# Designing a minibinder against an Amylibacter DUF7742 domain-containing protein

Target sequence: MRRIIHSDIVAAARVLLCVPTEQRDQMITTLFEIAHLGDKLRRRLGRKNLLFGDGTLRGAACLFEMKPQRNMSDIEFGQCFLMVLAKMQDKMRAHQARKLHKNL

Starting binder: NIEEAFDEALEFLPDNLPPSVRKPIKRLKKAYKKAIDIKENGASEEAKQKVIEELSEILDDISKFIKSTAVRIALIKAGKAAFLLLLDDDDD

Predicted complex (target, then binder):
């Protein structure tokens, strides 16, 4: 997937605000999967695909309903923002573990 | 496994989809069979590219008529399963 910046995390959190709490982990997992595959397809096709976006997390988020951005002090938005960061950290740890395996 | 993921994803689609969606879904199933054949028997990069382009065009056609999040997610899962048969693993 393409480089993640602050606006990508905000967009994903705005999608999670539209999703029941018990479904948020699956939705953020889906957003990262869309962005990852969208980037592979964009590179292979030379254009974006309408179903998978442009390979950014923001592009994946824009496929879905989004609520307006809230203040970081808003507890619900803050929790959604943290869920996105936690998923990103899990992806980074998994990537690092694969790099260590390849270096053996 | 990936081959079952496509069929499972399509099971989430409503039974009474309009013709503007049903027709491209039939095309999607045919293109998916081509992707299975390529995975099982191998193919040139040109042949893979043609099926990747075909799948992308079909999914673009369907995407223009999607109004439901549930339908969108189902098609994303089906498309992912199909593309994973054709795309190389984990190269960045």
């Amino acid at each position: 997937m393409r480089r993640i910046i602050h606006s990508d995390i905000v967009a994903a959190a705005r999608v999670l605000l539209c999703v029941p709490t018990e479904q948020r982990d699956q939705m953020i997992t889906t957003l990262f999967e869309i962005a990852h595959l969208g980037d592979k397809l964009r590179r292979r096709l030379g254009r974006k695909n309408l179903l998978f976006g442009d390979g950014t997390l923001r592009g994946a988020a824009c496929l879905f309903e989004m609520k307006p951005q809230r203040n970081m002090s808003d507890i619900e938005f803050g929790q959604c923002f943290l869920m996105v960061l936690a998923k990103m950290q899990d992806k980074m740890r998994a990537h690092q573990a694969r790099k260590l395996h390849k270096n053996l | 496994n990936i081959e079952e993921a496509f069929d499972e994803a399509l099971e989430f689609l409503p039974d009474n989809l309009p013709p503007s969606v049903r027709k491209p879904i039939k095309r999607l199933k045919k293109a998916y069979k081509k992707a299975i054949d390529i995975k099982e028997n191998g193919a040139s990069e040109e042949a893979k590219q043609k099926v990747i382009e075909e799948l992308s065009e079909i999914l673009d056609d369907i995407s223009k008529f999607i109004k439901s999040t549930a339908v969108r997610i189902a098609l994303i899962k089906a498309g992912k399963a199909a593309f994973l048969l054709l795309l190389d693993d984990d190269d960045d």

All structures and effects on binding described here come from computation, not measurement.

## Helix 3 and the neighbouring face of helix 4

The first variant combines Glu45→Asn, Lys48→Gly, Glu53→Arg and Asp60→Glu, and performs about like the starting binder in silico. In the binder's helix 3, the longer Glu60 forms a salt bridge with target Arg47, while Asn45 gives up the one to target Arg44. Gains and losses may cancel, and the starting binder remains the working design.

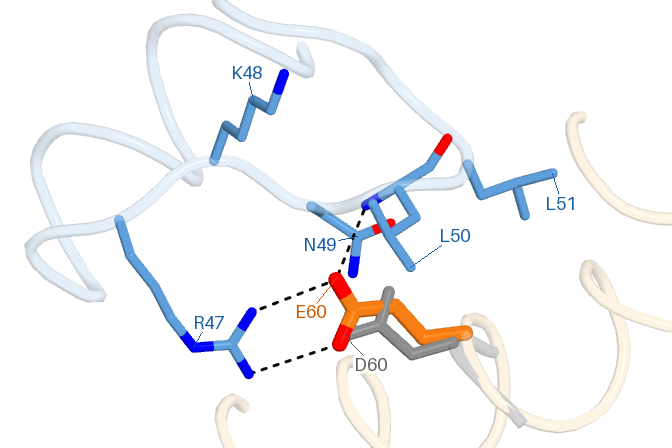
Asp60→Glu beside target Arg47, Asn49 and Leu50, with the old side chain gray, the new one orange and target residues blue. Here and below, any dashes link polar atoms that lie close in one sampled model; only those that persist from model to model count as bonds in the text.

Lys48→His, Leu59→Met, Gly79→Asp and Asp90→Tyr are predicted to destabilize the complex severely. Met59 and Asp79 now both touch target Leu51 and Phe52. Pressing a carboxylate against these nonpolar side chains, where glycine barely made contact, plausibly costs hydration without supplying a polar partner.

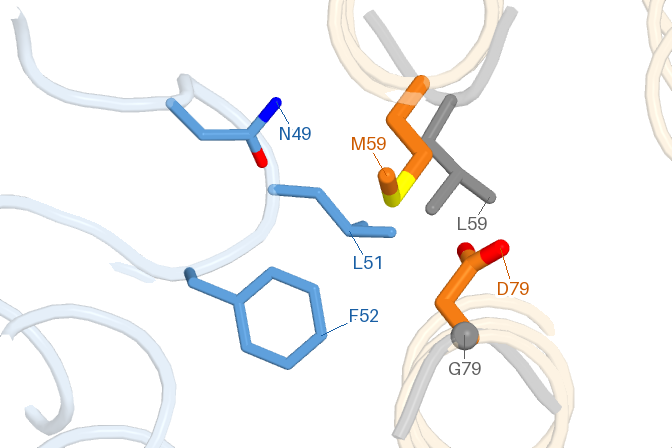
Leu59→Met and Gly79→Asp near target Leu51 and Phe52.

With Glu45→Asp, Thr69→Asp, Ile76→Val and Phe83→Leu, the binder outperforms in silico, and this variant becomes the working design. Asp45 keeps the salt bridge to target Arg44 and adds a backbone hydrogen bond. In helix 4, the smaller Val76 still reaches target Ile34, Leu51 and Phe52, and Leu83 still reaches target Leu37, Leu41 and Phe52. Trimming may let the helix sit more comfortably, although Asp69 lies near the like charge of target Glu65 and no mutation can be credited alone.

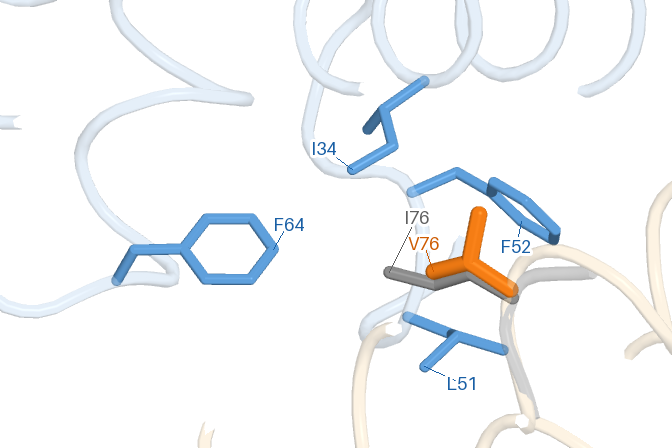
Ile76→Val among target Ile34, Leu51, Phe52 and Phe64.

A variant carrying Glu53→Tyr, Leu83→Ile, Asp88→Lys and Asp92→Glu is far less likely to bind, by the model. It has no reliable placement, so only the old contacts offer clues. Isoleucine branches near the backbone and may fit Leu83's site poorly, while Lys88 brings positive charge to a position that bonded with target Lys40.

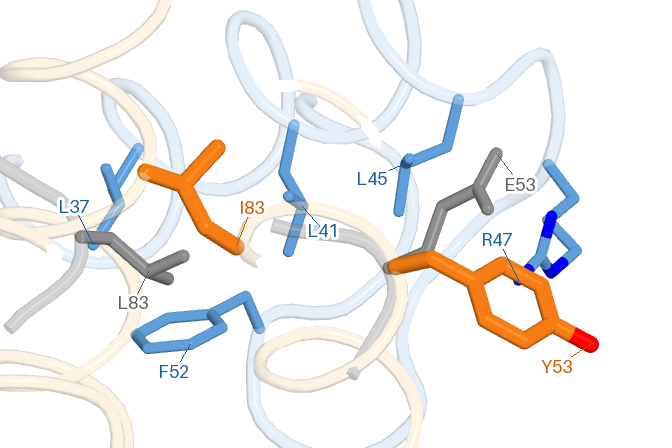
Leu83→Ile and Glu53→Tyr laid onto the earlier pose, near target Leu37, Leu41, Leu45 and Phe52.

## Around the target's Lys40 to Leu50 stretch

Ile52→Leu, Glu57→Phe, Ile73→Val and Leu87→Met leave predicted stability about unchanged, and are not kept. Leu52 and Met87 each gain contact with target Leu41, but Asp45 and position 87 lose their hold on target Arg44. Added nonpolar packing may offset the lost polar bonds.

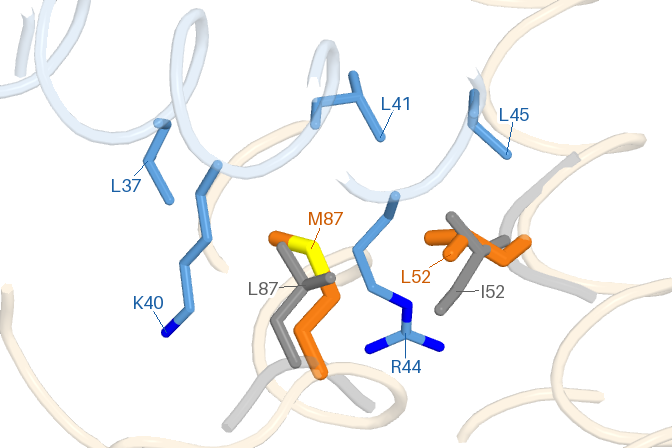
Ile52→Leu and Leu87→Met around target Lys40, Leu41, Arg44 and Leu45.

The combination of Ser56→Lys, Ser63→Ala, Asp88→Met and Asp91→Gln underperforms badly in silico. No dependable pose emerges. The small Ser56 had hydrogen-bonded to target Asn49, and lysine may be too long for that space. Two acidic residues near target Lys40 also disappear, along with Asp91's salt bridge to target Arg43.

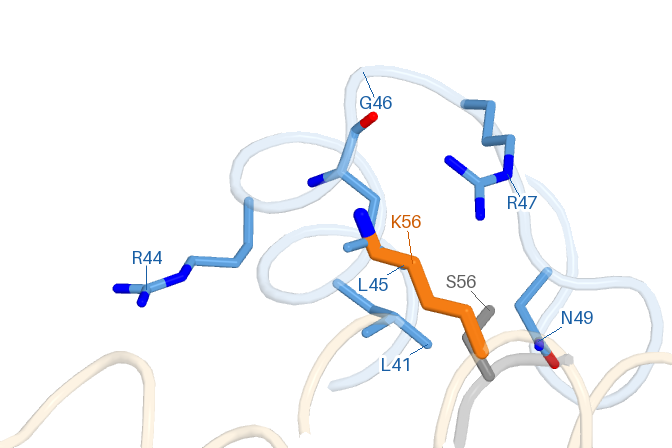
Ser56→Lys laid onto the earlier pose, near target Leu45, Arg47 and Asn49.

Lys48→Arg, Leu83→His, Leu87→Gln and Asp89→Val are predicted to destabilize the complex. His83 loses target Phe52, and Gln87, in the binder's tail, only grazes target Leu37 and Lys40, whereas leucine lay against target Lys40 and Arg44. Polar replacements seem ill suited to a surface made of leucines and the hydrocarbon stems of basic side chains.

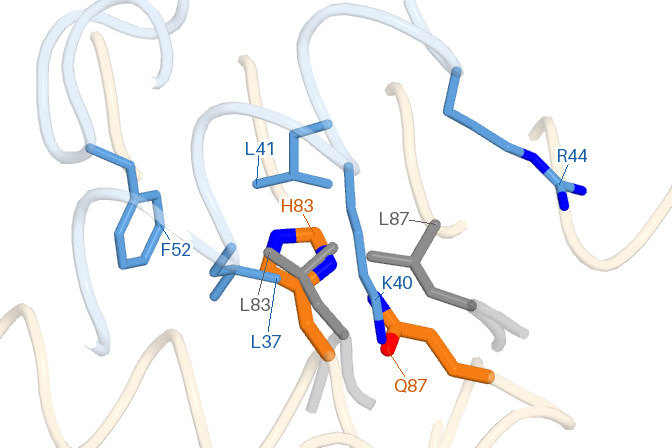
Leu83→His and Leu87→Gln near target Leu37, Lys40, Arg44 and Phe52.

After Asp60→Asn, Lys64→Leu, Asp88→Ala and Asp91→His, the binder is about as likely to bind, by the model, and the working design stands. Asn60 preserves the hydrogen bonds to target Asn49 and the backbone of target Leu50, suggesting that charge is dispensable here. Leu64 rests on target Leu50 as lysine did. Positions 88 and 91 let go of the target at little apparent cost.

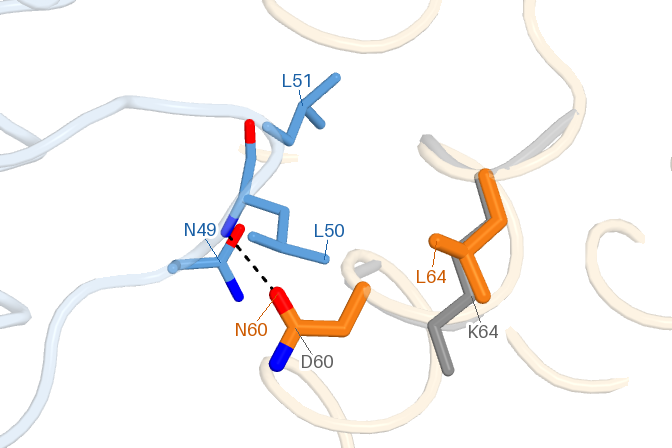
Asp60→Asn and Lys64→Leu beside target Asn49 and Leu50.

## The nonpolar centre and the tail

Glu53→Arg, Leu59→Arg, Ile73→Leu and Lys77→Leu are predicted to destabilize the complex greatly. The model cannot settle on a binding arrangement. Arg53 appeared earlier in a neutral variant, so a likelier culprit is Arg59, which puts a charge where leucine met target Leu51. The two helix 4 mutations could also contribute.

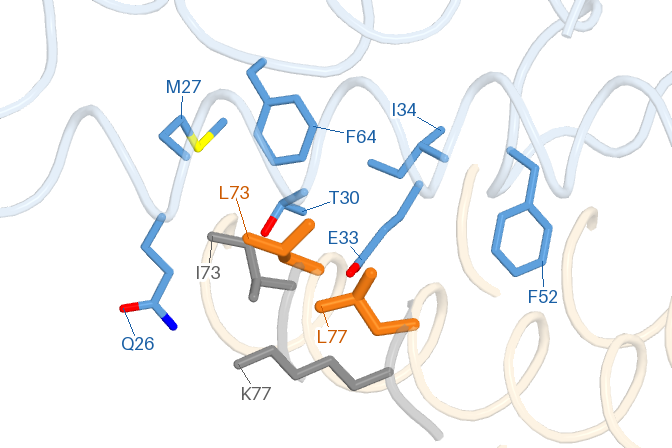
Ile73→Leu and Lys77→Leu laid onto the earlier pose, near target Gln26, Met27 and Phe64.

A binder with Leu59→Phe, Ser63→His, Leu83→Phe and Asp88→Ser underperforms in silico. Phe59 adds contact with target Phe52, while Phe83 reaches only the partners leucine already had. Meanwhile, binder Lys64 slips off target Leu50 and binder Lys80 off target Leu37. The larger side chains may be propping the surfaces apart.

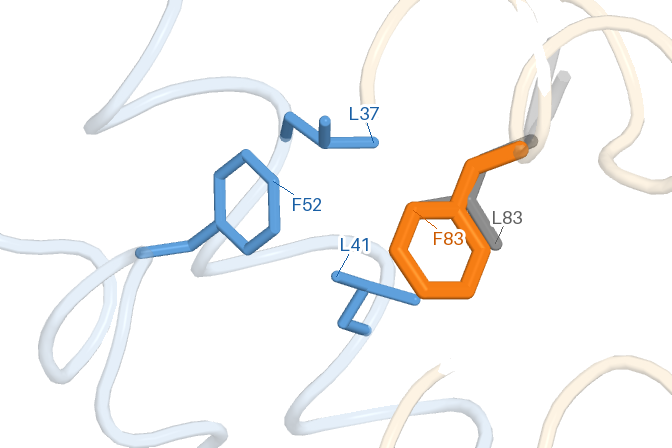
Leu83→Phe against target Leu37, Leu41 and Phe52.

Val21→Ala, Gly42→Arg, Ser63→Ala and Leu87→Phe are predicted to stabilize the complex, and all four enter the working design. Phe87 adds target Leu41 while retaining target Lys40 and Arg44; methionine had reached the leucine but lost the arginine. A broad ring plausibly spans all three. Ala63 keeps target Leu51 but leaves Leu50, and binder Val76 loses target Phe52. Ala21 and Arg42 make no lasting target contact, so any contribution from them is presumably indirect.

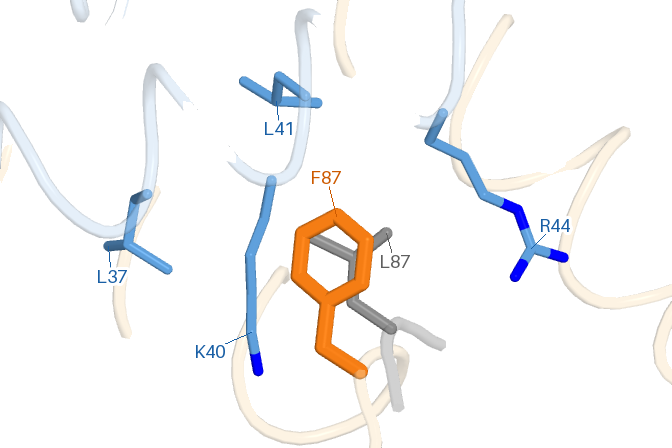
Leu87→Phe beside target Lys40, Leu41 and Arg44.

## Facing the target's Leu51, Leu63 and Phe64

Arg72→Val, Leu84→Trp, Asp91→Glu and Asp92→Leu make the binder less likely to bind, by the model. Val72 still touches target Leu63 and Phe64 but cannot make arginine's hydrogen bond to the Leu63 backbone. Leu92 forfeits a salt bridge to target Arg98. A new one between Glu91 and target Arg44 apparently does not compensate.

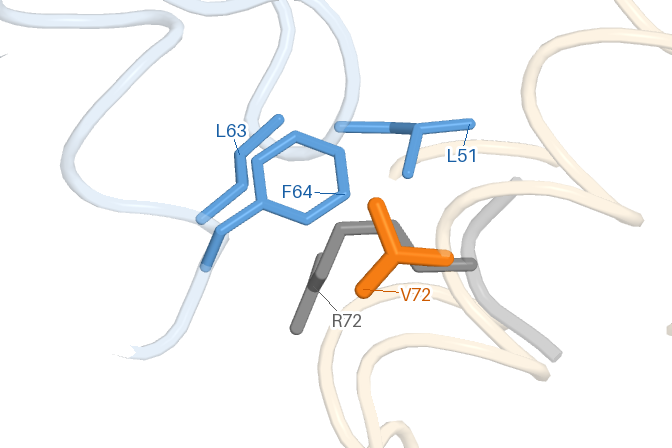
Arg72→Val near target Leu63 and Phe64.

The variant with Lys48→Glu, Gln49→Glu, Arg72→Lys and Asp90→Asn underperforms the working design in silico. Both new glutamates form salt bridges with target Arg44, but the bonds from Asp45 and Gln49's hydrogen bond to its backbone disappear. Lys72 keeps the backbone bond to target Leu63 but no longer lies against that residue. Arginine's flat end may be what lets it do both.

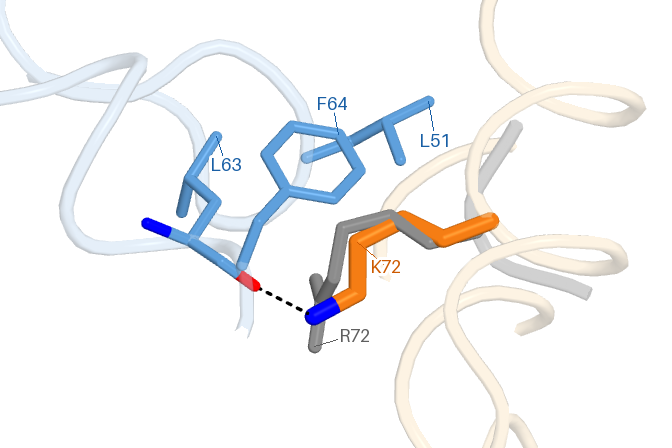
Arg72→Lys near target Leu63 and Phe64.

Together, Lys48→Ala, Leu59→Ala, Val76→Ile and Asp90→Glu are predicted to destabilize the complex. Ile76 regains target Phe52, and Ala59 still touches target Leu51, though alanine has less surface to offer. Binder Phe87 loses target Arg44, and Asp45 loses its backbone bond there, hinting that the altered central packing shifts the fit elsewhere.

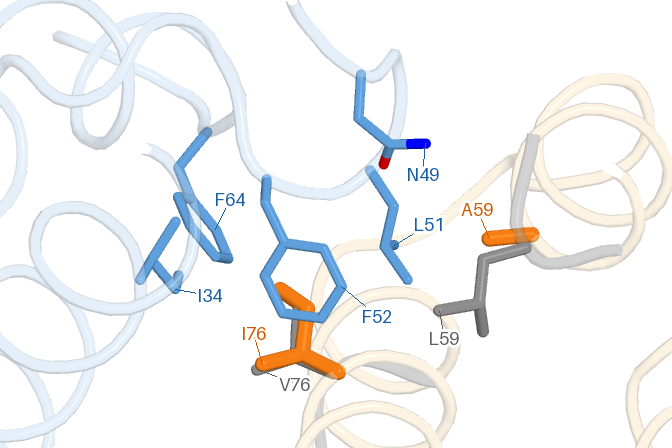
Val76→Ile and Leu59→Ala around target Ile34, Leu51 and Phe52.

With Glu57→Asp, Leu59→Asn, Asp60→Val and Asp69→Met, the binder is much less likely to bind, by the model. Its position on the target is uncertain. Asn59 puts a polar group where leucine met target Leu51, and Val60 lacks the side-chain hydrogen bonding available to aspartate, glutamate and asparagine. Either could outweigh removing the like charge beside target Glu65.

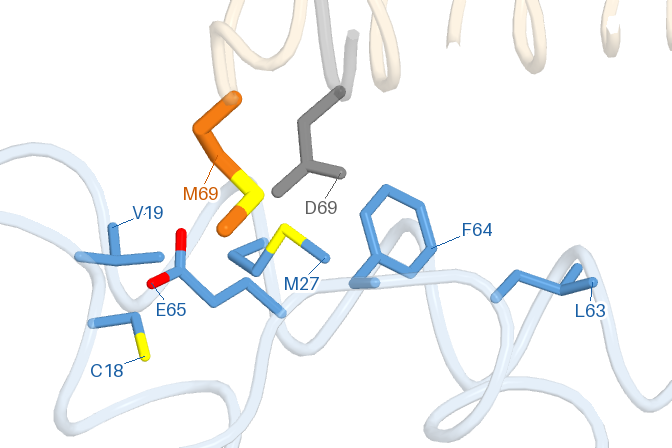
Asp69→Met near target Leu63, Phe64 and Glu65.

Glu53→Lys, Ser56→Asn, Ile66→Glu and Leu83→Thr underperform by a wide margin in silico. No trustworthy pose is found. Asn56, like lysine before it, may be too large beside target Asn49. Thr83 is short and polar for the site at target Leu37, Leu41 and Phe52, and Glu66 introduces charge near target Leu51.

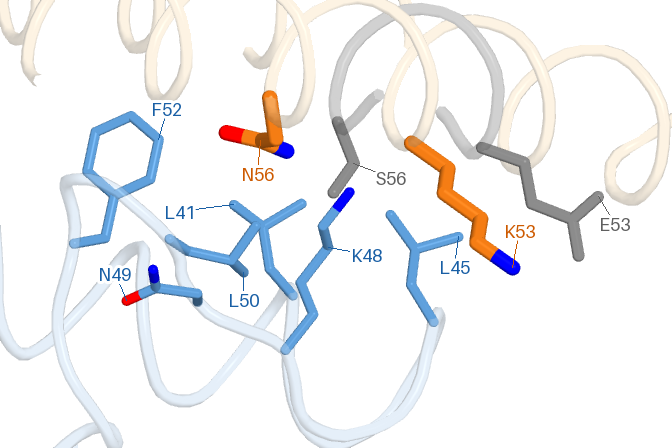
Ser56→Asn and Glu53→Lys near target Leu45 and Asn49.

## What the target asks of a binder

The best design overall carries Val21→Ala, Gly42→Arg, Glu45→Asp, Ser63→Ala, Thr69→Asp, Ile76→Val, Phe83→Leu and Leu87→Phe. It outperforms the starting binder in silico, with a confidently modelled interface.

Final sequence: NIEEAFDEALEFLPDNLPPSARKPIKRLKKAYKKAIDIKENRASDEAKQKVIEELSEILDDIAKFIKSDAVRIALVKAGKAALLLLFDDDDD

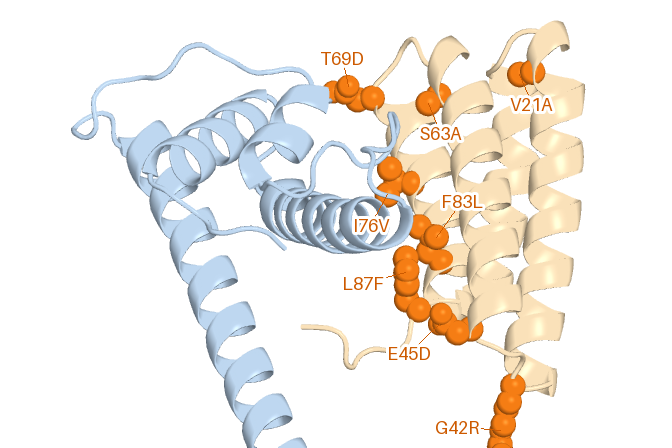
The final complex, with the target pale blue, the binder pale orange and side chains that differ from the start as orange spheres.

Because mutations came in groups, each preference is an inference. The predictions favor moderately sized nonpolar side chains over target Ile34, Leu37, Leu41, Leu51 and Phe52: binder Leu59, Val76 and Leu83, supported by Ala63 and Leu75. At the edge, they favor the broader Phe87 across target Lys40, Leu41 and Arg44.

Around this centre, the predictions favor binder Asp45 and Gln49 at target Arg44, a small Ser56 and a hydrogen-bonding residue 60 at target Asn49, and Arg72 at target Leu63 and Phe64. The tail's acidic contacts at binder positions 88 and 91 appear more dispensable.

They disfavor polar or charged groups at binder positions 59, 79, 83 and 87, aromatic bulk at 59 and 83, and larger residues at 56. Extra salt bridges appear to offer little when they displace existing packing or backbone hydrogen bonds.